# Nanobody mutations against bacterial holo-[acyl-carrier-protein] synthase

Target sequence: MRIGCDIVQVSKFEEKIHCKEYLLVRIFTEHELASSYSSASLAGRFALKEAVMKALGISAGNWLTIEVVNKPNGKPYCKFLSQEIQHSILGQDVSISHDGDYAMAVSTFILKESYDSQ

Starting nanobody, numbered sequentially along the chain: QVQLVETGGGLVQAGGSLRLSCAASGNLSSIDVMGWFRQAPGKQRELVAAIRNSGSTYYADSVKGRFTISRDNTKGSVYLQMNSLKPEDTAVYYCAAIDSSKELDDSAYWGRGTQVTVSS

This is the structural model for those sequences.
Amino acid sequence: MRIGCDIVQVSKFEEKIHCKEYLLVRIFTEHELASSYSSASLAGRFALKEAVMKALGISAGNWLTIEVVNKPNGKPYCKFLSQEIQHSILGQDVSISHDGDYAMAVSTFILKESYDSQ
Amino acid sequence: QVQLVETGGGLVQAGGSLRLSCAASGNLSSIDVMGWFRQAPGKQRELVAAIRNSGSTYYADSVKGRFTISRDNTKGSVYLQMNSLKPEDTAVYYCAAIDSSKELDDSAYWGRGTQVTVSS
């Protein structure tokens, strides 16, 4: 089982996006941007991508290889552009929480033994 | 190492159309996203449309259904077809290329911009 977490200060994320709006297309896929999330929600989804990268050992800078979508019940889950990674995942659970000026995300994955082998 | 040149701006009456072109040159091997931004006087620069190497596109709500971004894979050129133009679309339009190999905070190359003016 793999786990990763991350915390993002919402106001700092919002200021960065306000000053350098091109970062939206560097971090988020077109489907994520089209979903009309608030900047606070985008900060949480950024935190989730960071948490996923830590859990799965995905190199820094690869935010676009992870797409955060909502299940019909509104719960987030992650899709992966890499077929190797997507095929390796037996199960995932992720969560985003906001409190005050902070967003926190946690991700857990159950992987096939061939992916986890030493 | 990327140079971007916008063309196709100008003066047009409301309801008219323009087509912006962006010619990219230099080392494009790390460019994953190209897009169009605009800045009206006294306003911050805003994202208008983007296109990825995969062909996937994004449009701001204010331009959906009126603007179309496209890419010529053989030339490395990006285009913005702007239809049903409104006075509110008046701005300087900038082409941008996003370099996936650069630090997050400094990952964009910019053109010098082209003026679009929509008169009533």

All structures and effects on binding described here are computed, not measured.

## Ser107Leu

The nanobody's Ser107, in CDR3, rests against target Arg26. Replacing it with leucine is predicted to be very harmful. The variant has no reliable binding pose, so its contacts cannot be read, but a bulky hydrophobic group may fit poorly beside the arginine. The starting design remains the parent sequence, the best so far and the base for the next variant.

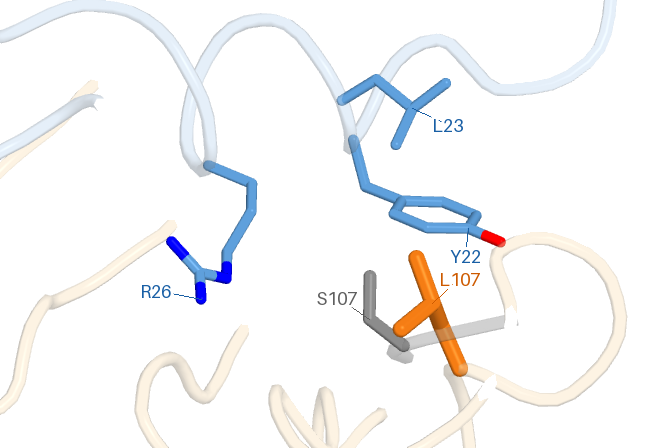
Ser107Leu near target Tyr22, Leu23 and Arg26, with the old side chain in gray, the new one in orange and target residues in blue. Here and below, any dashes link polar atoms that lie close in one sampled model; some don't hold up in repeat predictions, and the text doesn't count them.

## Ala108Met

Ala108, next along CDR3, packs against target Tyr22. Methionine here is predicted to do great harm and is not kept. No dependable pose emerges. Nanobody Phe37, Ile98 and Trp110 also surround Tyr22 in the parent sequence, which may leave little room for a long side chain.

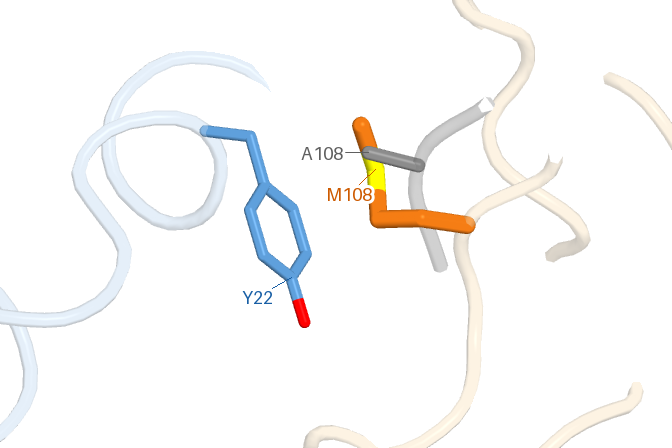
Ala108Met beside target Tyr22.

## Ser107Ile

This variant puts isoleucine in place of the serine that lies against target Arg26. The mutation is predicted to be very harmful, and serine stays. As with leucine, the model cannot place the nanobody with confidence, suggesting that neither hydrophobic shape suits the site.

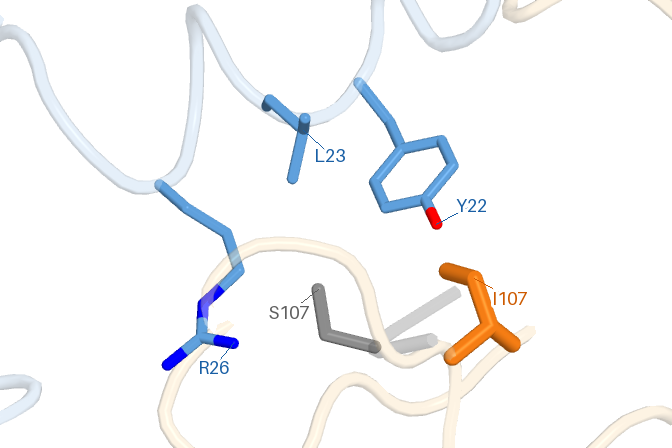
Ser107Ile with target Tyr22, Leu23 and Arg26.

## Ser56Gly

In CDR2, Ser56 touches target Glu30 and hydrogen bonds to it. Changing it to glycine is predicted to be helpful, and the variant becomes the parent sequence.

Gly56 only grazes Glu30. Nanobody Ala50 gains contact with target Val25, while nanobody Glu46 loses its backbone hydrogen bond with target Glu21, and nanobody Arg52 loses its bonds to the backbone of target Val25 and Phe28. These contacts do not explain the gain, though glycine's flexibility might help the loop settle.

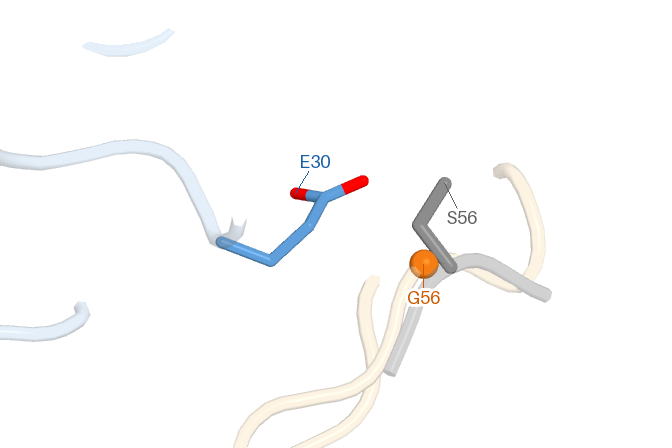
Ser56Gly next to target Glu30.

## Ser100Arg and Asp105Glu

Both mutations are in CDR3. Ser100 makes a backbone hydrogen bond with target Arg26. Asp105 forms a salt bridge with target Lys16 and backbone hydrogen bonds with target Lys20 and Tyr22. Together, the changes are predicted to be helpful, and both enter the parent sequence.

The backbone bonds persist, and nanobody Asp106 regains one with Tyr22. Glu105 packs against Lys16 and forms salt bridges with both lysines. Its extra methylene plausibly supplies the reach, but neither mutation is tested alone, so the credit cannot be assigned.

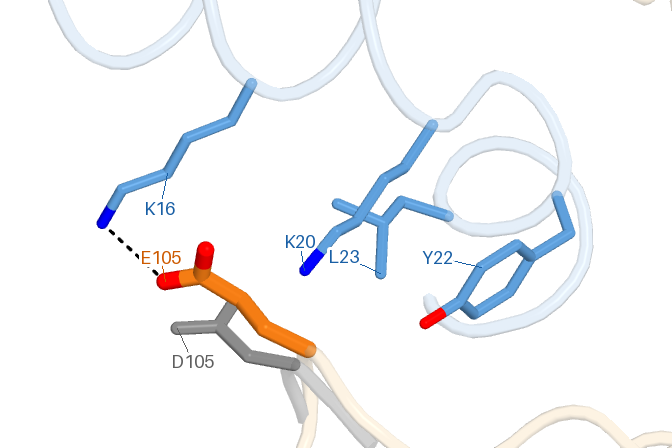
Asp105Glu among target Lys16, Lys20, Tyr22 and Leu23.

## Tyr58Trp

Tyr58 of CDR2 lies on target Leu33. The prediction for tryptophan is harmful, so tyrosine stays. Trp58 still packs on Leu33, and nanobody Arg52 picks up contact with target Thr29. The contacts give no clear cause, although the larger double ring finds no additional partner.

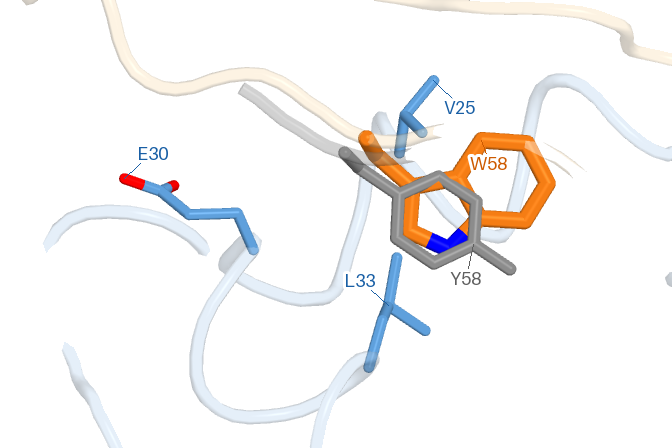
Tyr58Trp with target Val25, Glu30 and Leu33.

## Lys102Met and Ser107Lys

In the parent sequence, both CDR3 residues hydrogen bond with target Arg26, Lys102 through the backbone. The pair of mutations is predicted to be very harmful and is dropped. No trustworthy pose results. Lysine at 107 would put a long, positive side chain beside the arginine, but the methionine could also contribute.

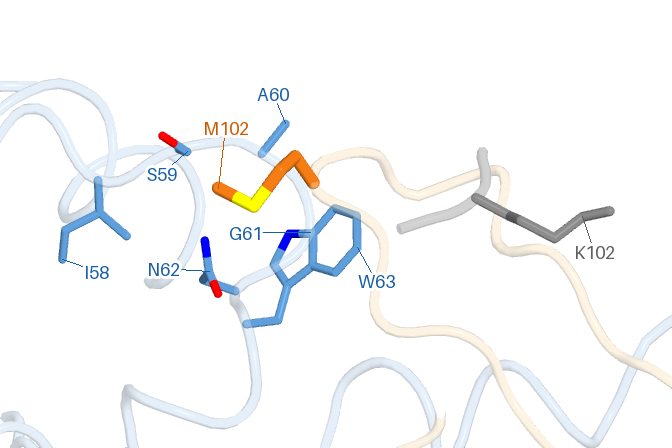
Lys102Met, laid onto the parent sequence's pose, near the target stretch from Ile58 to Trp63.

## Leu104Val

Leu104 in CDR3 sits against a hydrophobic cluster of target Leu23, Ile27 and Trp63. Shortening it to valine is predicted to be harmful, and leucine is retained.

Of those three residues, Val104 reaches only Trp63, though it adds a backbone hydrogen bond with target Tyr22. Packing is also lost between nanobody Leu47, Ala50 and Glu105 and target Glu21, Val25 and Lys16, respectively. Valine seems too short to fill the cluster.

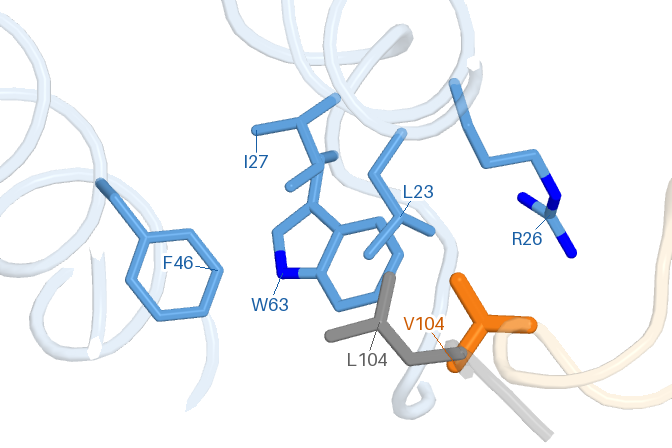
Leu104Val facing target Leu23, Arg26, Ile27, Phe46 and Trp63.

## Arg52Gly

Arg52 in CDR2 forms a salt bridge with target Glu30. Removing its side chain is predicted to be harmful and is not carried forward. Gly52 makes just a backbone hydrogen bond with Glu30. Nanobody Tyr58 and Leu104 gain packing on target Glu30 and Arg26, respectively, but this apparently does not make up for the missing side chain.

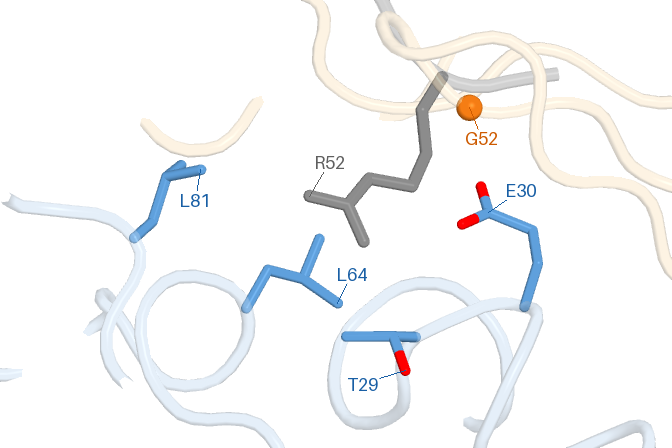
Arg52Gly near target Thr29, Glu30, Leu64 and Leu81.

## Arg52Tyr

Here tyrosine replaces the same arginine, whose partner is target Glu30. This mutation is predicted to be very helpful and joins the parent sequence.

Tyr52 packs against target Val25, Phe28, Thr29, Glu30 and Leu64, and hydrogen bonds to the Phe28 backbone. Nearby, nanobody Asp32 now touches Leu64 and nanobody Ser54 hydrogen bonds to Glu30. A broad ring with a polar tip seems to suit this partly hydrophobic surface better than a flexible, charged chain.

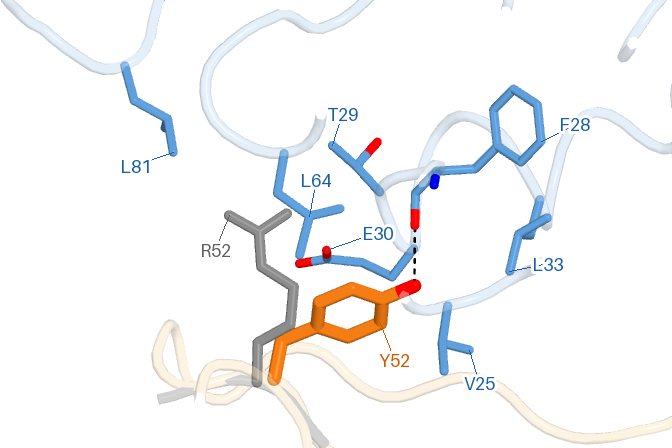
Arg52Tyr with target Val25, Phe28, Thr29, Glu30 and Leu64.

## Ser107Asp

Ser107 both touches and hydrogen bonds to target Arg26. Aspartate in its place is predicted to be harmful, leaving the parent sequence unchanged.

Asp107 forms a salt bridge with target Lys20 instead of engaging Arg26. Meanwhile, nanobody Glu105 loses its own bridge to Lys20, its packing on target Lys16 and its backbone bond with target Tyr22. The two acids may compete for one lysine. With the earlier variants, this suggests the position needs a small, uncharged residue.

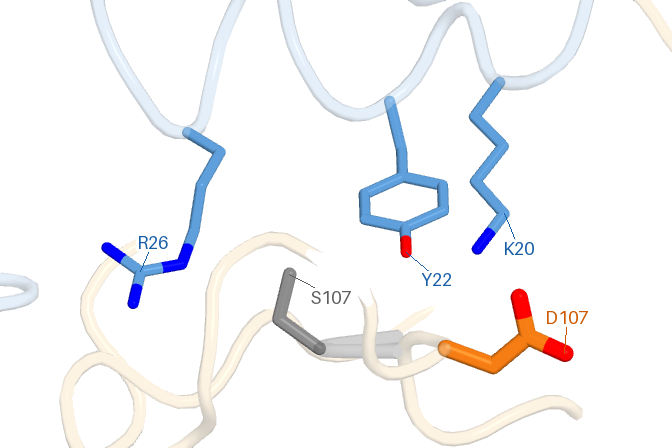
Ser107Asp with target Lys20, Tyr22 and Arg26.

## Tyr52Val

Nanobody Tyr52 covers target Val25, Phe28, Thr29, Glu30 and Leu64. A change to valine is predicted to cause great harm and is discarded. Val52 barely reaches Glu30, and the contacts from nanobody Asp32 to Leu64 and Ser54 to Glu30 disappear. Hydrophobicity without the ring's reach appears insufficient.

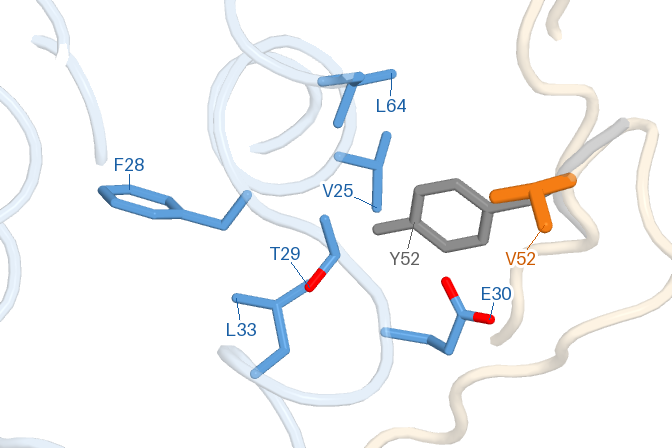
Tyr52Val opposite target Val25, Phe28, Thr29, Glu30 and Leu64.

## Arg100Leu

Arg100 in CDR3 holds target Arg26 through a backbone hydrogen bond. Leucine is predicted to be harmful here, so arginine remains.

Leu100 keeps the bond and adds packing on target Arg26 and Leu64. However, nanobody Asp32 and Tyr52 both lose Leu64, and Tyr52 also stops packing on target Phe28. The leucine may displace more valuable contacts than it supplies.

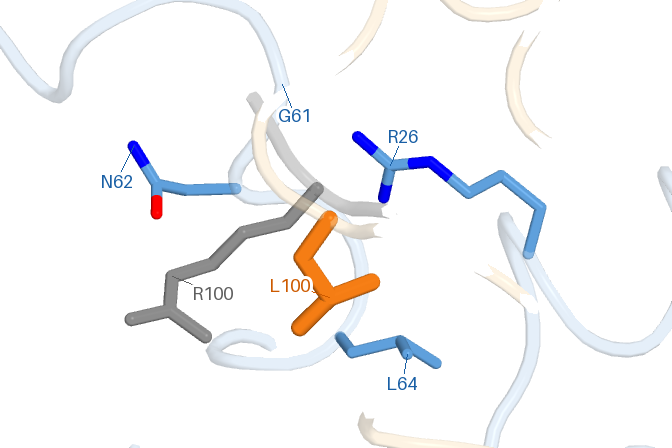
Arg100Leu near target Arg26, Gly61, Asn62 and Leu64.

## Tyr52Ala

Alanine trims away the ring that spans target Val25, Phe28, Thr29, Glu30 and Leu64. The predicted effect is very harmful, and tyrosine is kept. Ala52 has only a glancing contact with Glu30, and nanobody Asp32 again loses Leu64. A methyl group presumably leaves most of this surface uncovered.

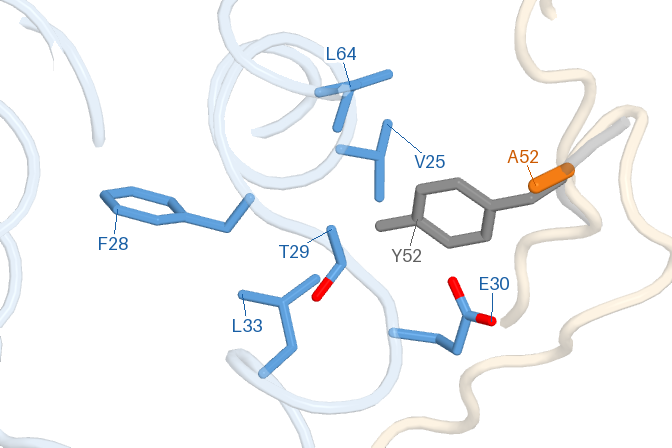
Tyr52Ala facing target Val25, Phe28, Thr29, Glu30 and Leu64.

## Val33Leu

The nanobody's Val33, in CDR1, packs on target Val25. Lengthening it to leucine is predicted to be harmful and is not adopted. Leu33 keeps that contact, and nanobody Tyr58 now touches Val25 too. But nanobody Tyr52 loses its packing on target Phe28, and nanobody Glu105 its salt bridge with target Lys20. The added bulk may shift the neighboring contacts.

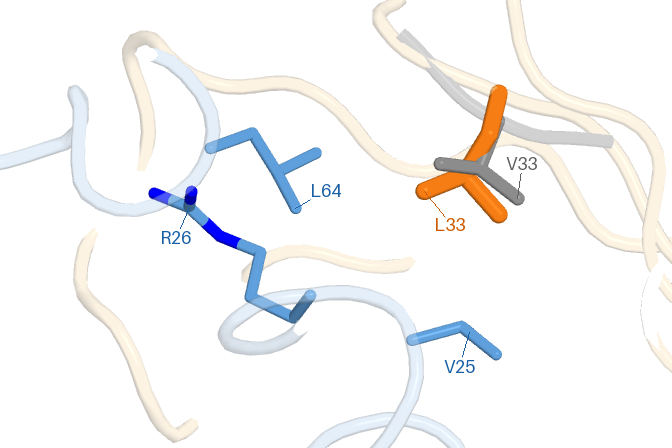
Val33Leu with target Val25, Arg26 and Leu64.

## Val33Ile

Isoleucine adds one carbon to the nanobody valine that meets target Val25, while keeping its branching. It is also predicted to be harmful, so valine stays.

Ile33 touches target Val25 and Leu64, but nanobody Asp32 loses Leu64. Nanobody Ser107 stops packing on target Arg26 and gains a backbone hydrogen bond with target Tyr22. Both larger residues rearrange other contacts, suggesting that valine already fills the space.

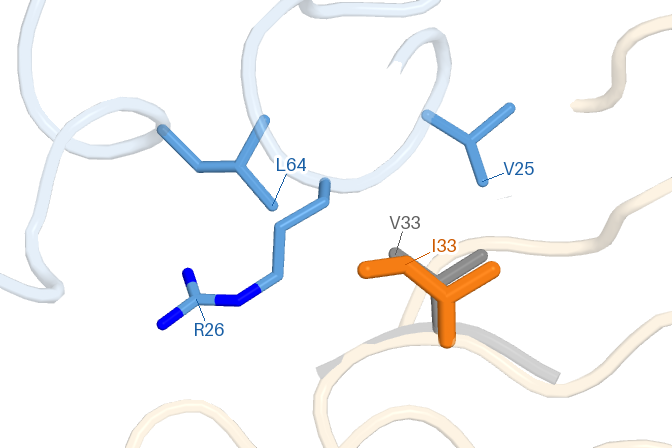
Val33Ile beside target Val25, Arg26 and Leu64.

## Tyr52Thr

Threonine offers a hydroxyl without the ring, replacing the tyrosine that packs broadly on the target and hydrogen bonds to its Phe28 backbone. The variant is set aside because the change is predicted to be very harmful. Thr52 scarcely touches target Glu30, and nanobody Ser54 loses its bond to that residue. As with valine and alanine, the side chain is probably too short.

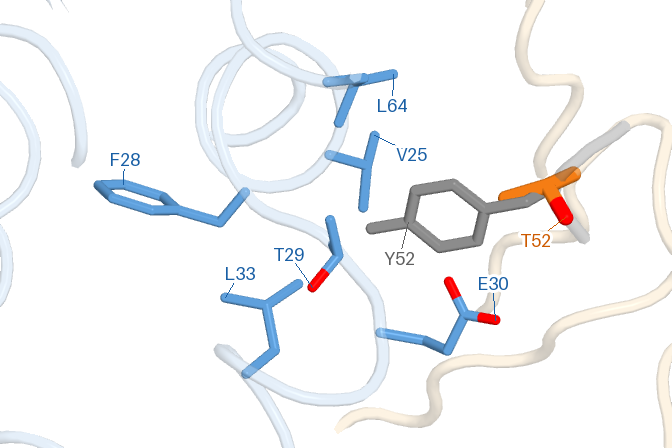
Tyr52Thr near target Val25, Phe28, Thr29, Glu30 and Leu64.

## Tyr58Phe

Phenylalanine removes the hydroxyl from the CDR2 tyrosine that rests on target Leu33. This is predicted to be harmless, with about the same result as the parent sequence, which is retained. Phe58 packs on Leu33 too, so the hydroxyl appears dispensable.

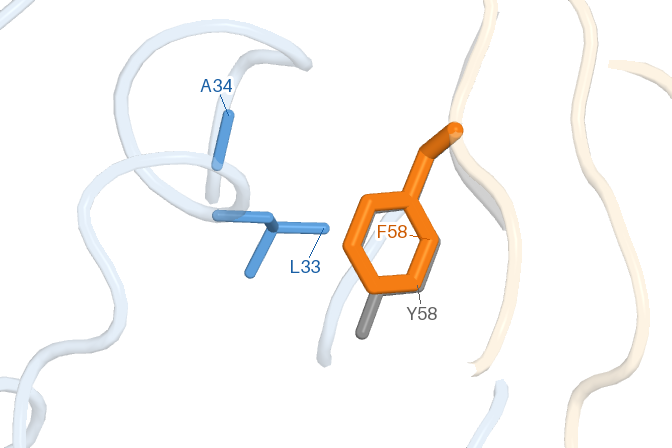
Tyr58Phe next to target Leu33 and Ala34.

## The resulting design

The best design carries Arg52Tyr, Ser56Gly, Ser100Arg and Asp105Glu. It has a confidently modelled interface and is predicted to bind far better than the starting nanobody.

Final sequence: QVQLVETGGGLVQAGGSLRLSCAASGNLSSIDVMGWFRQAPGKQRELVAAIYNSGGTYYADSVKGRFTISRDNTKGSVYLQMNSLKPEDTAVYYCAAIDRSKELEDSAYWGRGTQVTVSS

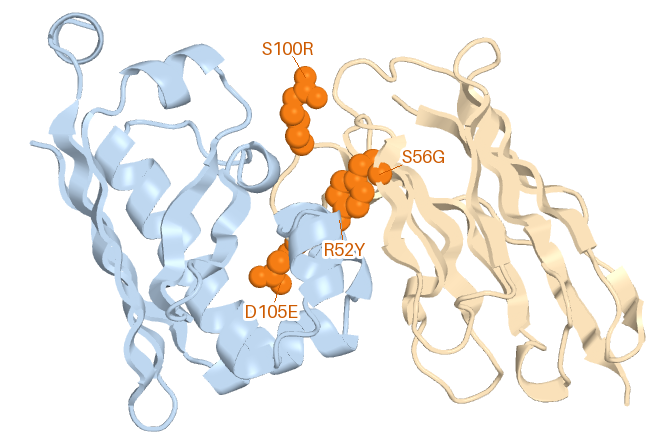
The whole final complex, with the target in pale blue, the nanobody in pale orange and side chains that differ from the start as orange spheres.

## What this target wants from a binder

In CDR2, the predictions favor tyrosine at 52, covering target Val25, Phe28, Thr29, Glu30 and Leu64. They also favor glycine over serine at 56, and a single aromatic ring at 58 against target Leu33. In CDR1, valine at 33 suits target Val25.

In CDR3, they favor leucine at 104 for target Leu23, Ile27 and Trp63, serine at 107 beside target Arg26, and alanine at 108 against target Tyr22, which framework Phe37 and Trp110 also contact. Arg100 and Glu105 are favored as a pair, with the glutamate bridging target Lys16 and Lys20.

The predictions argue against short side chains at nanobody positions 52 and 104, extra bulk at 33, 58, 107 and 108, an acid at 107 and leucine at 100. Here, a new contact often comes at the cost of an existing one, so each mutation is best judged across the whole interface.